The binder covers a mostly helical surface of an NADPH-dependent FMN reductase-like domain-containing protein from Verrucomicrobiota. Along this face, glutamates and an arginine are interspersed with methionine, leucine and serine, and the chain's C-terminal tail lies alongside. All structures and binding changes described here are computed predictions, not measurements.

Target sequence: MRLLTVCGSLRFRSSNAALLEAFRRVLPATVATEAFAGLGDLPHFNPDLDTEPLPAPVVLWRRAVERADALVISTPEYAHALPGSFKNALDWLVSGTEALSKPVAILHVARGTTWALDSLREVLKTMSARIVDAACVSLPLGSNQTDVETILARPELRMALLSSAESLAEALGQPLGKR

Starting nanobody sequence: EVQLVESGGGLVQAGDSLRLSCTASGRTDGIRVTAWFRQAPGKEREFVSVIFLRSGRSDYADSVRGRFSISADSAKNTVYLQMNSLKPEDTAVYYCAVTSRIGVKSLITESVYDHWGQGTQVTVSS

Computed backbone of the complex, before any changes:
Amino acid sequence: MRLLTVCGSLRFRSSNAALLEAFRRVLPATVATEAFAGLGDLPHFNPDLDTEPLPAPVVLWRRAVERADALVISTPEYAHALPGSFKNALDWLVSGTEALSKPVAILHVARGTTWALDSLREVLKTMSARIVDAACVSLPLGSNQTDVETILARPELRMALLSSAESLAEALGQPLGKR
Amino acid sequence: EVQLVESGGGLVQAGDSLRLSCTASGRTDGIRVTAWFRQAPGKEREFVSVIFLRSGRSDYADSVRGRFSISADSAKNTVYLQMNSLKPEDTAVYYCAVTSRIGVKSLITESVYDHWGQGTQVTVSS
């Protein structure tokens, strides 16, 4: 099983990135994980550029999505919407086939509103990705909570991440197995 | 419907070991998760341990981590809680609980579980 984690924040430290790393930490060592680091390198989506040869950063992005068995996404909410750079990355997937039927788990950082979460769900549906609802979680985590060990020390957060991982594996037909 | 029967409780001294069993009967094929909870006199029921039956993965409350071990024997529809280095603070009625759903709610929350056993008393004397 190979998972691609995608953080919608470009910030060096973010609670979304910490939550994704905490999720990685509850996985057995036999699960391959990749954190996509090229979000900020993508050109602005332009239909005129969506033809061969594709921009090199777009090729890397689509290949990372293609080789993953599932995506695990966590994104902040900027101005009641998805971050512009993350929405741009999603725009580059809409015309491709790499996300078609791709299982997706969303690790939502709950801070009172769901504008970005609702938008993300709609974008994923438009590209025919498979949102695995049983693996999606919504967790209370403050913007200053960027420490992975502190997240894992909170039993309610750790157990939610463990449940998310089990549900995602079940949806893939690939049980996690013991450590 | 599902019935759960706990066994293996008793009176022991501090430092002793005890093994609890939770045996499921009835329509057991849908069970995904088994957990142990405990309730000390005058206190709220608290999470102890959980096992995911398909993967065999487990987790523990911090108060018992390193001392307690949860395991499953699927052939017998039985989950075990091995309790080592028992302390007087471990004195409680121990309950097993199961759910057929792995969902968004944390498994430390009692309302996630569909069926509960009657409990077994564990008493640890100093």

Residues are numbered sequentially along each chain, not by an antibody convention. Each mutant is built on the incumbent, the best design so far.

## Mutant 1: R57→V and I102→T

Binder R57, in CDR2, hydrogen-bonds to the target's V26 backbone and lies against L176 and G177. I102, in CDR3, rests on target S163. Applied to this binder, the pair is predicted to be detrimental to binding, and the starting design stays. No reliable complex emerges. Valine cannot hydrogen-bond through its side chain and threonine offers less nonpolar surface, so either could be responsible.

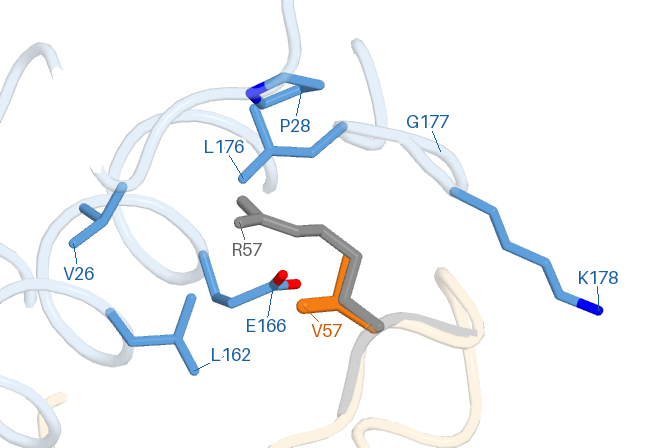
R57→V overlaid on the earlier pose near target V26, L176 and G177, with the old side chain gray, the new one orange and target residues blue. These views use one predicted model apiece and draw its polar contacts as dashes; some don't hold up in repeat predictions, and the text doesn't count them.

## Mutant 2: V50→E and F52→L

In CDR2, V50 touches target M159, while F52 spans target L162, S163 and E166. This variant is expected to associate less readily than the incumbent. Its placement is uncertain, but a charge beside methionine and the loss of a broad ring could both weaken nonpolar packing.

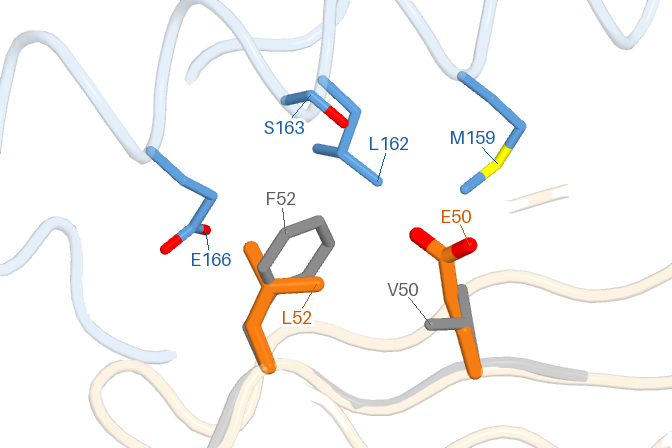
V50→E and F52→L overlaid on the earlier pose, with target M159, L162, S163 and E166.

## Mutant 3: I102→L and G103→S

Binder I102 rests on target S163, and G103 grazes target A134 and S163. Computationally, the mutant binds favorably and becomes the incumbent. L102 now lies against target E166 and S167, the S103 backbone hydrogen-bonds to target S163, and binder S55 gains contact with target L176. Leucine's different branching and serine's more restricted backbone may together seat CDR3 better along the helix.

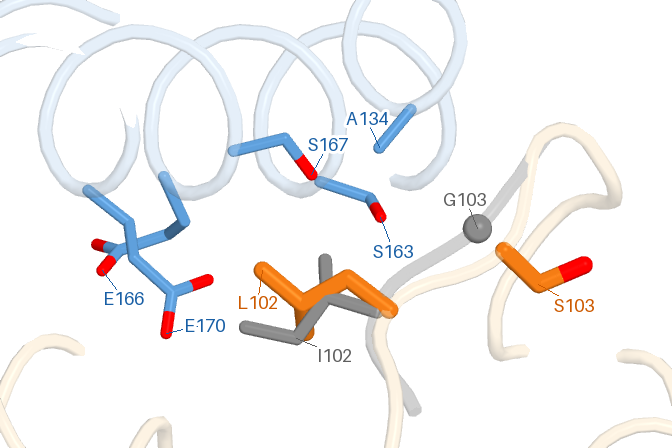
I102→L and G103→S beside target A134, S163, E166 and S167.

## Mutant 4: D59→W and V104→F

Binder D59, in CDR2, forms a salt bridge with target R158 and touches M159 and L162. V104, in CDR3, brushes target D133, C136 and V137. These substitutions are predicted to be strongly detrimental to binding, leaving no dependable pose. Tryptophan forfeits the charge pairing, and either aromatic may crowd the interface.

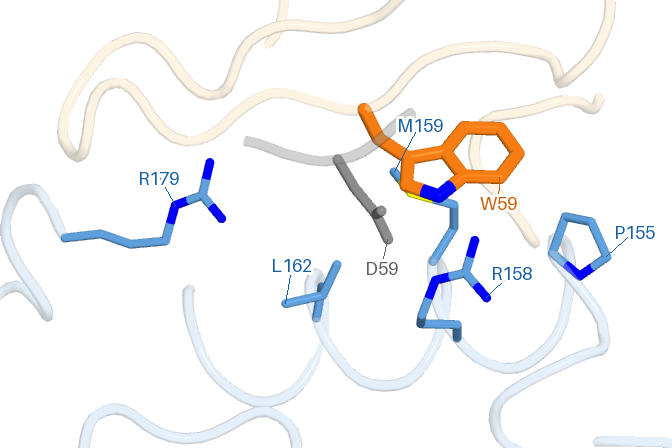
D59→W with target R158, M159 and L162.

## Mutant 5: R54→K and L107→E

CDR2's R54 pairs with target E170, while CDR3's L107 only skims target M159 and S163. The variant is modelled to associate far less readily than the incumbent, with no settled orientation. Lysine keeps the charge but perhaps misses arginine's reach and geometry, and glutamate adds negative charge to a loop facing an already acidic helix.

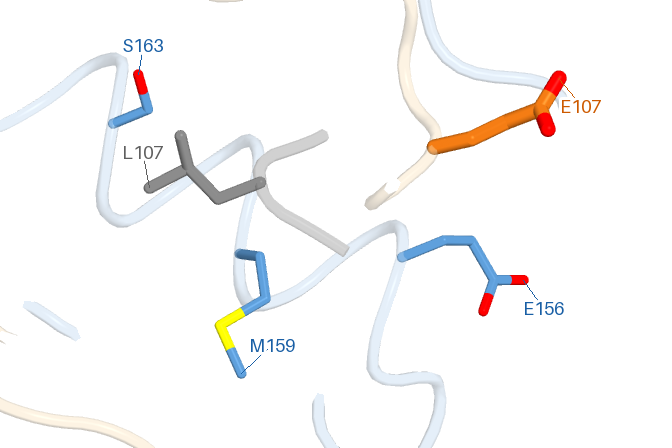
L107→E overlaid on the earlier pose near target E156, M159 and S163.

## Mutant 6: R57→D and I108→A

In the incumbent, R57 forms a salt bridge with target E166 besides its contacts with V26, L176 and G177. CDR3's I108 covers target P155, E156 and M159. Computed binding compares very unfavorably with the incumbent's, and the model cannot place the mutant reliably. Aspartate probably repels target E166, while alanine would leave the patch around M159 poorly covered.

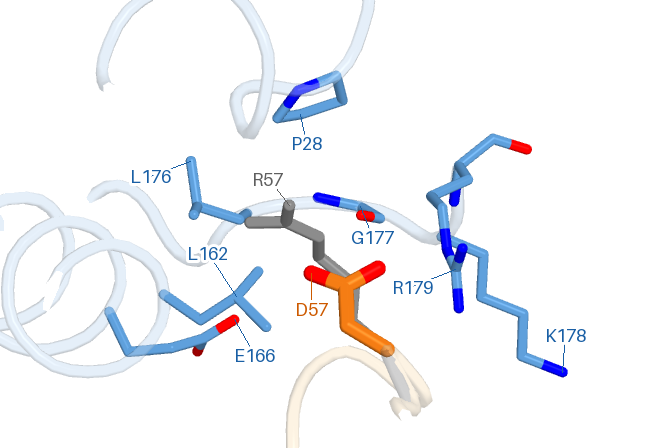
R57→D overlaid on the earlier pose near target E166, L176 and G177.

## Mutant 7: S58→Y and I108→Y

Binder S58 has no persistent partner, whereas I108 sits on target P155, E156 and M159. Together, the tyrosines are predicted to harm binding greatly. The pose is unresolved, but a rigid ring at 108 may fit poorly where an aliphatic chain lay. A cost at 58 cannot be excluded.

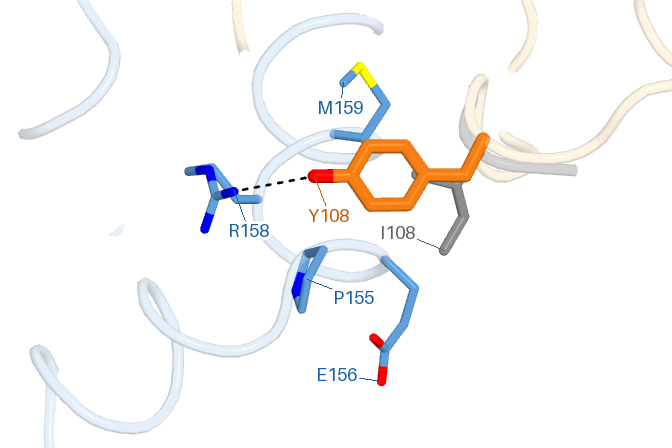
I108→Y with target P155, E156, R158 and M159.

## Mutant 8: R32→G and R57→Y

R32, in CDR1, pairs with target E170, and R57 links target E166, the V26 backbone and the tail. This variant is expected to associate much less readily, and no trustworthy complex forms in the model. Glycine removes a salt bridge outright, and tyrosine may be too bulky and rigid to make polar contacts beside the tail.

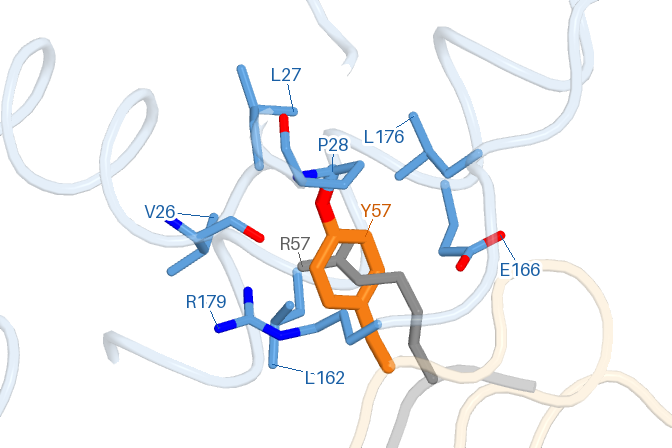
R57→Y among target V26, E166, L176 and R179.

## Mutant 9: D59→E and S103→K

Binder D59 pairs with target R158, and the S103 backbone bonds to target S163. Computationally, the mutant binds far worse than the incumbent and lacks a well-defined pose. Glutamate preserves the charge, so its extra length may matter, or lysine may disturb CDR3.

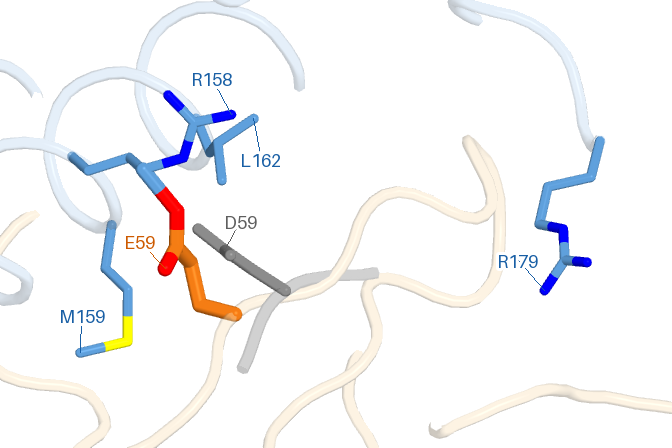
D59→E near target R158, M159 and L162.

## Mutant 10: R32→K and F52→P

Binder R32 forms a salt bridge with target E170, and F52 covers target L162, S163 and E166. The pair is predicted to be highly detrimental to binding, and its placement is uncertain. Proline removes the ring and could distort CDR2, so this result says little about whether lysine can serve at 32.

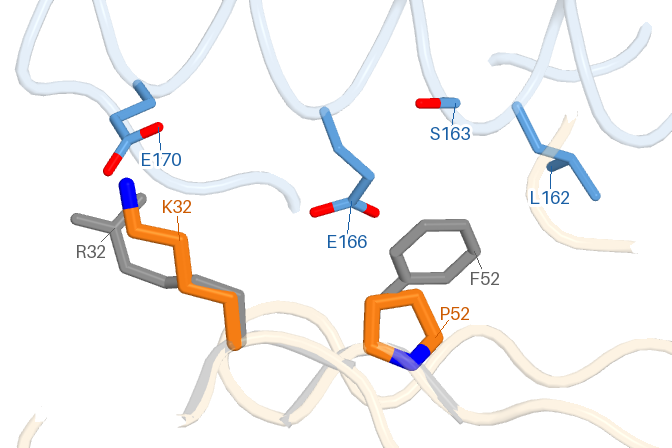
R32→K and F52→P overlaid on the earlier pose, with target L162, S163, E166 and E170.

## Mutant 11: R57→N and S100→L

Binder R57 engages target V26, E166, L176 and G177, while CDR3's S100 has no lasting contact. The variant is predicted to associate more readily and becomes the incumbent. N57 hydrogen-bonds to target E166 and the backbone of G177 and R179, and lies against K178 and R179. Binder D59 loses touch with target L162. A compact amide that both donates and accepts hydrogen bonds plausibly suits the tail, although L100, still without a steady partner, may help indirectly.

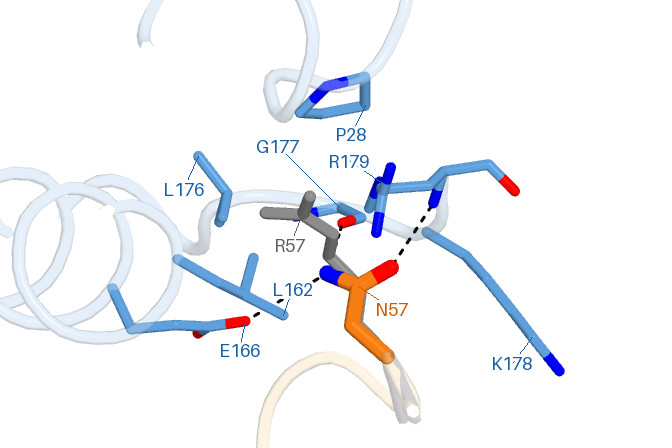
R57→N with target E166, G177, K178 and R179.

## Mutant 12: R54→H and G56→S

Binder R54 pairs with target E170, and G56 grazes target K178. Computed binding is much poorer than the incumbent's. H54 makes only glancing contact with E170, and S56 remains marginal against K178. The lost salt bridge is the likeliest cause, since histidine is shorter and mostly uncharged, though replacing glycine could also strain the loop.

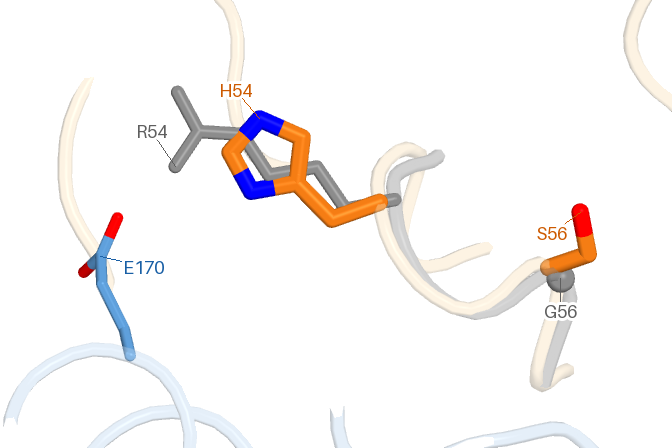
R54→H and G56→S, with target E170.

## Mutant 13: F52→L and V104→D

Binder F52 lies across target L162, S163 and E166, and V104 now rests on target A134. These substitutions are predicted to impair binding severely, giving no reliable pose. Leucine at 52 again accompanies a loss, suggesting that the ring matters, but both times it comes with a new acid that could itself be costly.

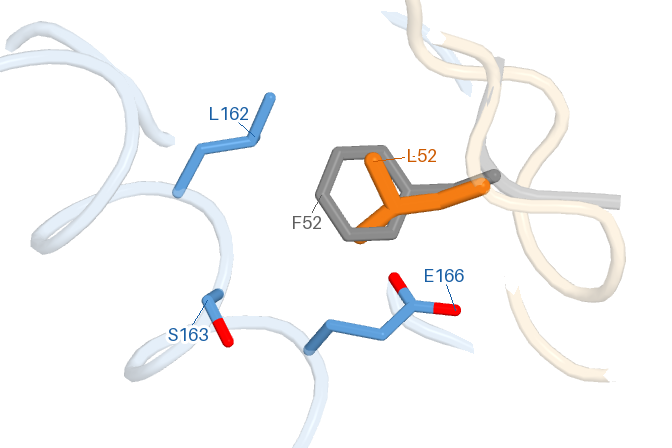
F52→L beside target L162, S163 and E166.

## Mutant 14: S106→N and I108→M

In CDR3, S106 touches target E156, and I108 now contacts target E156 and M159. This variant is expected to associate far more readily and becomes the incumbent. M108 covers target P155 as well as E156 and M159, while N106 has no steady partner. Binder L102 gains backbone hydrogen bonds to target S163 and S167 and reaches E170, as S103 loses its bond to S163. Flexible methionine may fit the patch better and let the loop resettle, though asparagine could share the credit.

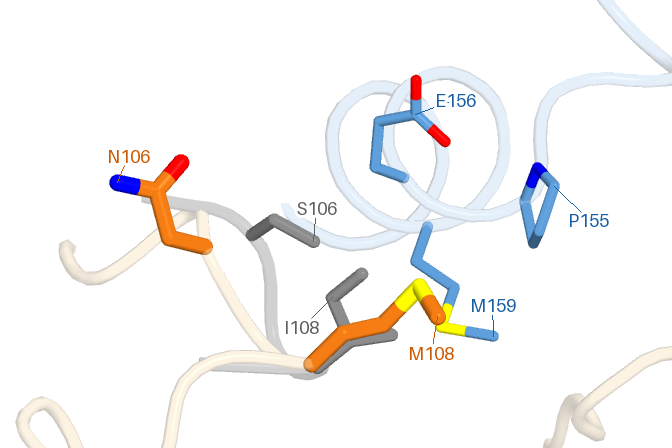
S106→N and I108→M with target P155, E156 and M159.

## Mutant 15: R54→P and D59→R

Binder R54 and D59 form salt bridges with target E170 and R158, respectively. Computationally, the mutant binds far worse than the incumbent and cannot be placed with confidence. Neither side chain can keep its pairing, and R59 would presumably repel target R158.

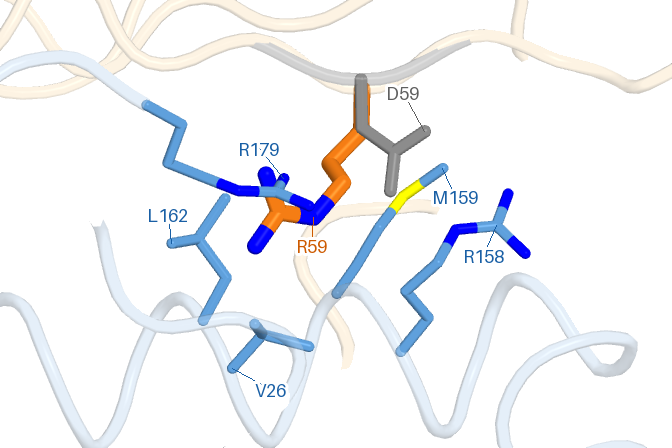
D59→R overlaid on the earlier pose near target R158, M159 and L162.

## What the target asks of a binder

The best design is mutant 14, carrying R57→N, S100→L, I102→L, G103→S, S106→N and I108→M. Its modelled interface is confident, and its predicted binding far exceeds that of the start.

Final sequence: EVQLVESGGGLVQAGDSLRLSCTASGRTDGIRVTAWFRQAPGKEREFVSVIFLRSGNSDYADSVRGRFSISADSAKNTVYLQMNSLKPEDTAVYYCAVTLRLSVKNLMTESVYDHWGQGTQVTVSS

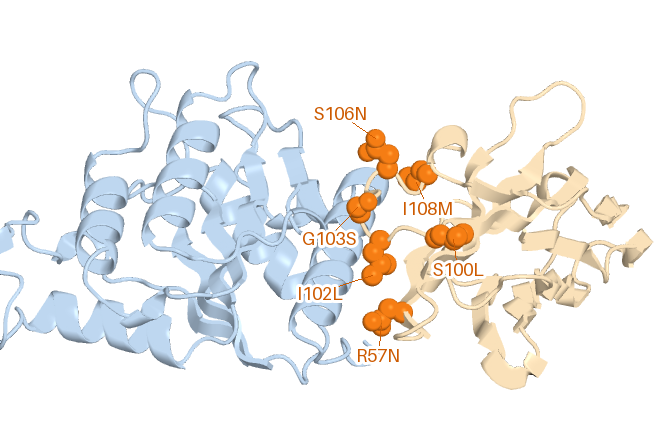
The final complex, with the target pale blue, the binder pale orange and side chains that differ from the start as orange spheres.

The predictions favor complementary charges flanking a nonpolar center. Binder R32 and R54 pair with target E170, and D59 with target R158. Between them, aromatic F52 covers target L162, S163 and E166, while F47 and flexible M108 meet target M159. At 57, a small amide suits target E166 and the tail backbone, with binder S55 also bonding to E166. CDR3 does best with leucine at 102 and serine at 103. Its backbone hydrogen-bonds to target S163 and S167, and its K105 reaches the target's A134 backbone.

The predictions disfavor disturbing the salt bridges at 32, 54 and 59, removing the ring at 52, adding acids at 50, 57, 104 or 107, and placing valine or tyrosine at 57 or alanine or tyrosine at 108. Because every mutant changes two residues, these preferences remain inferences about individual positions.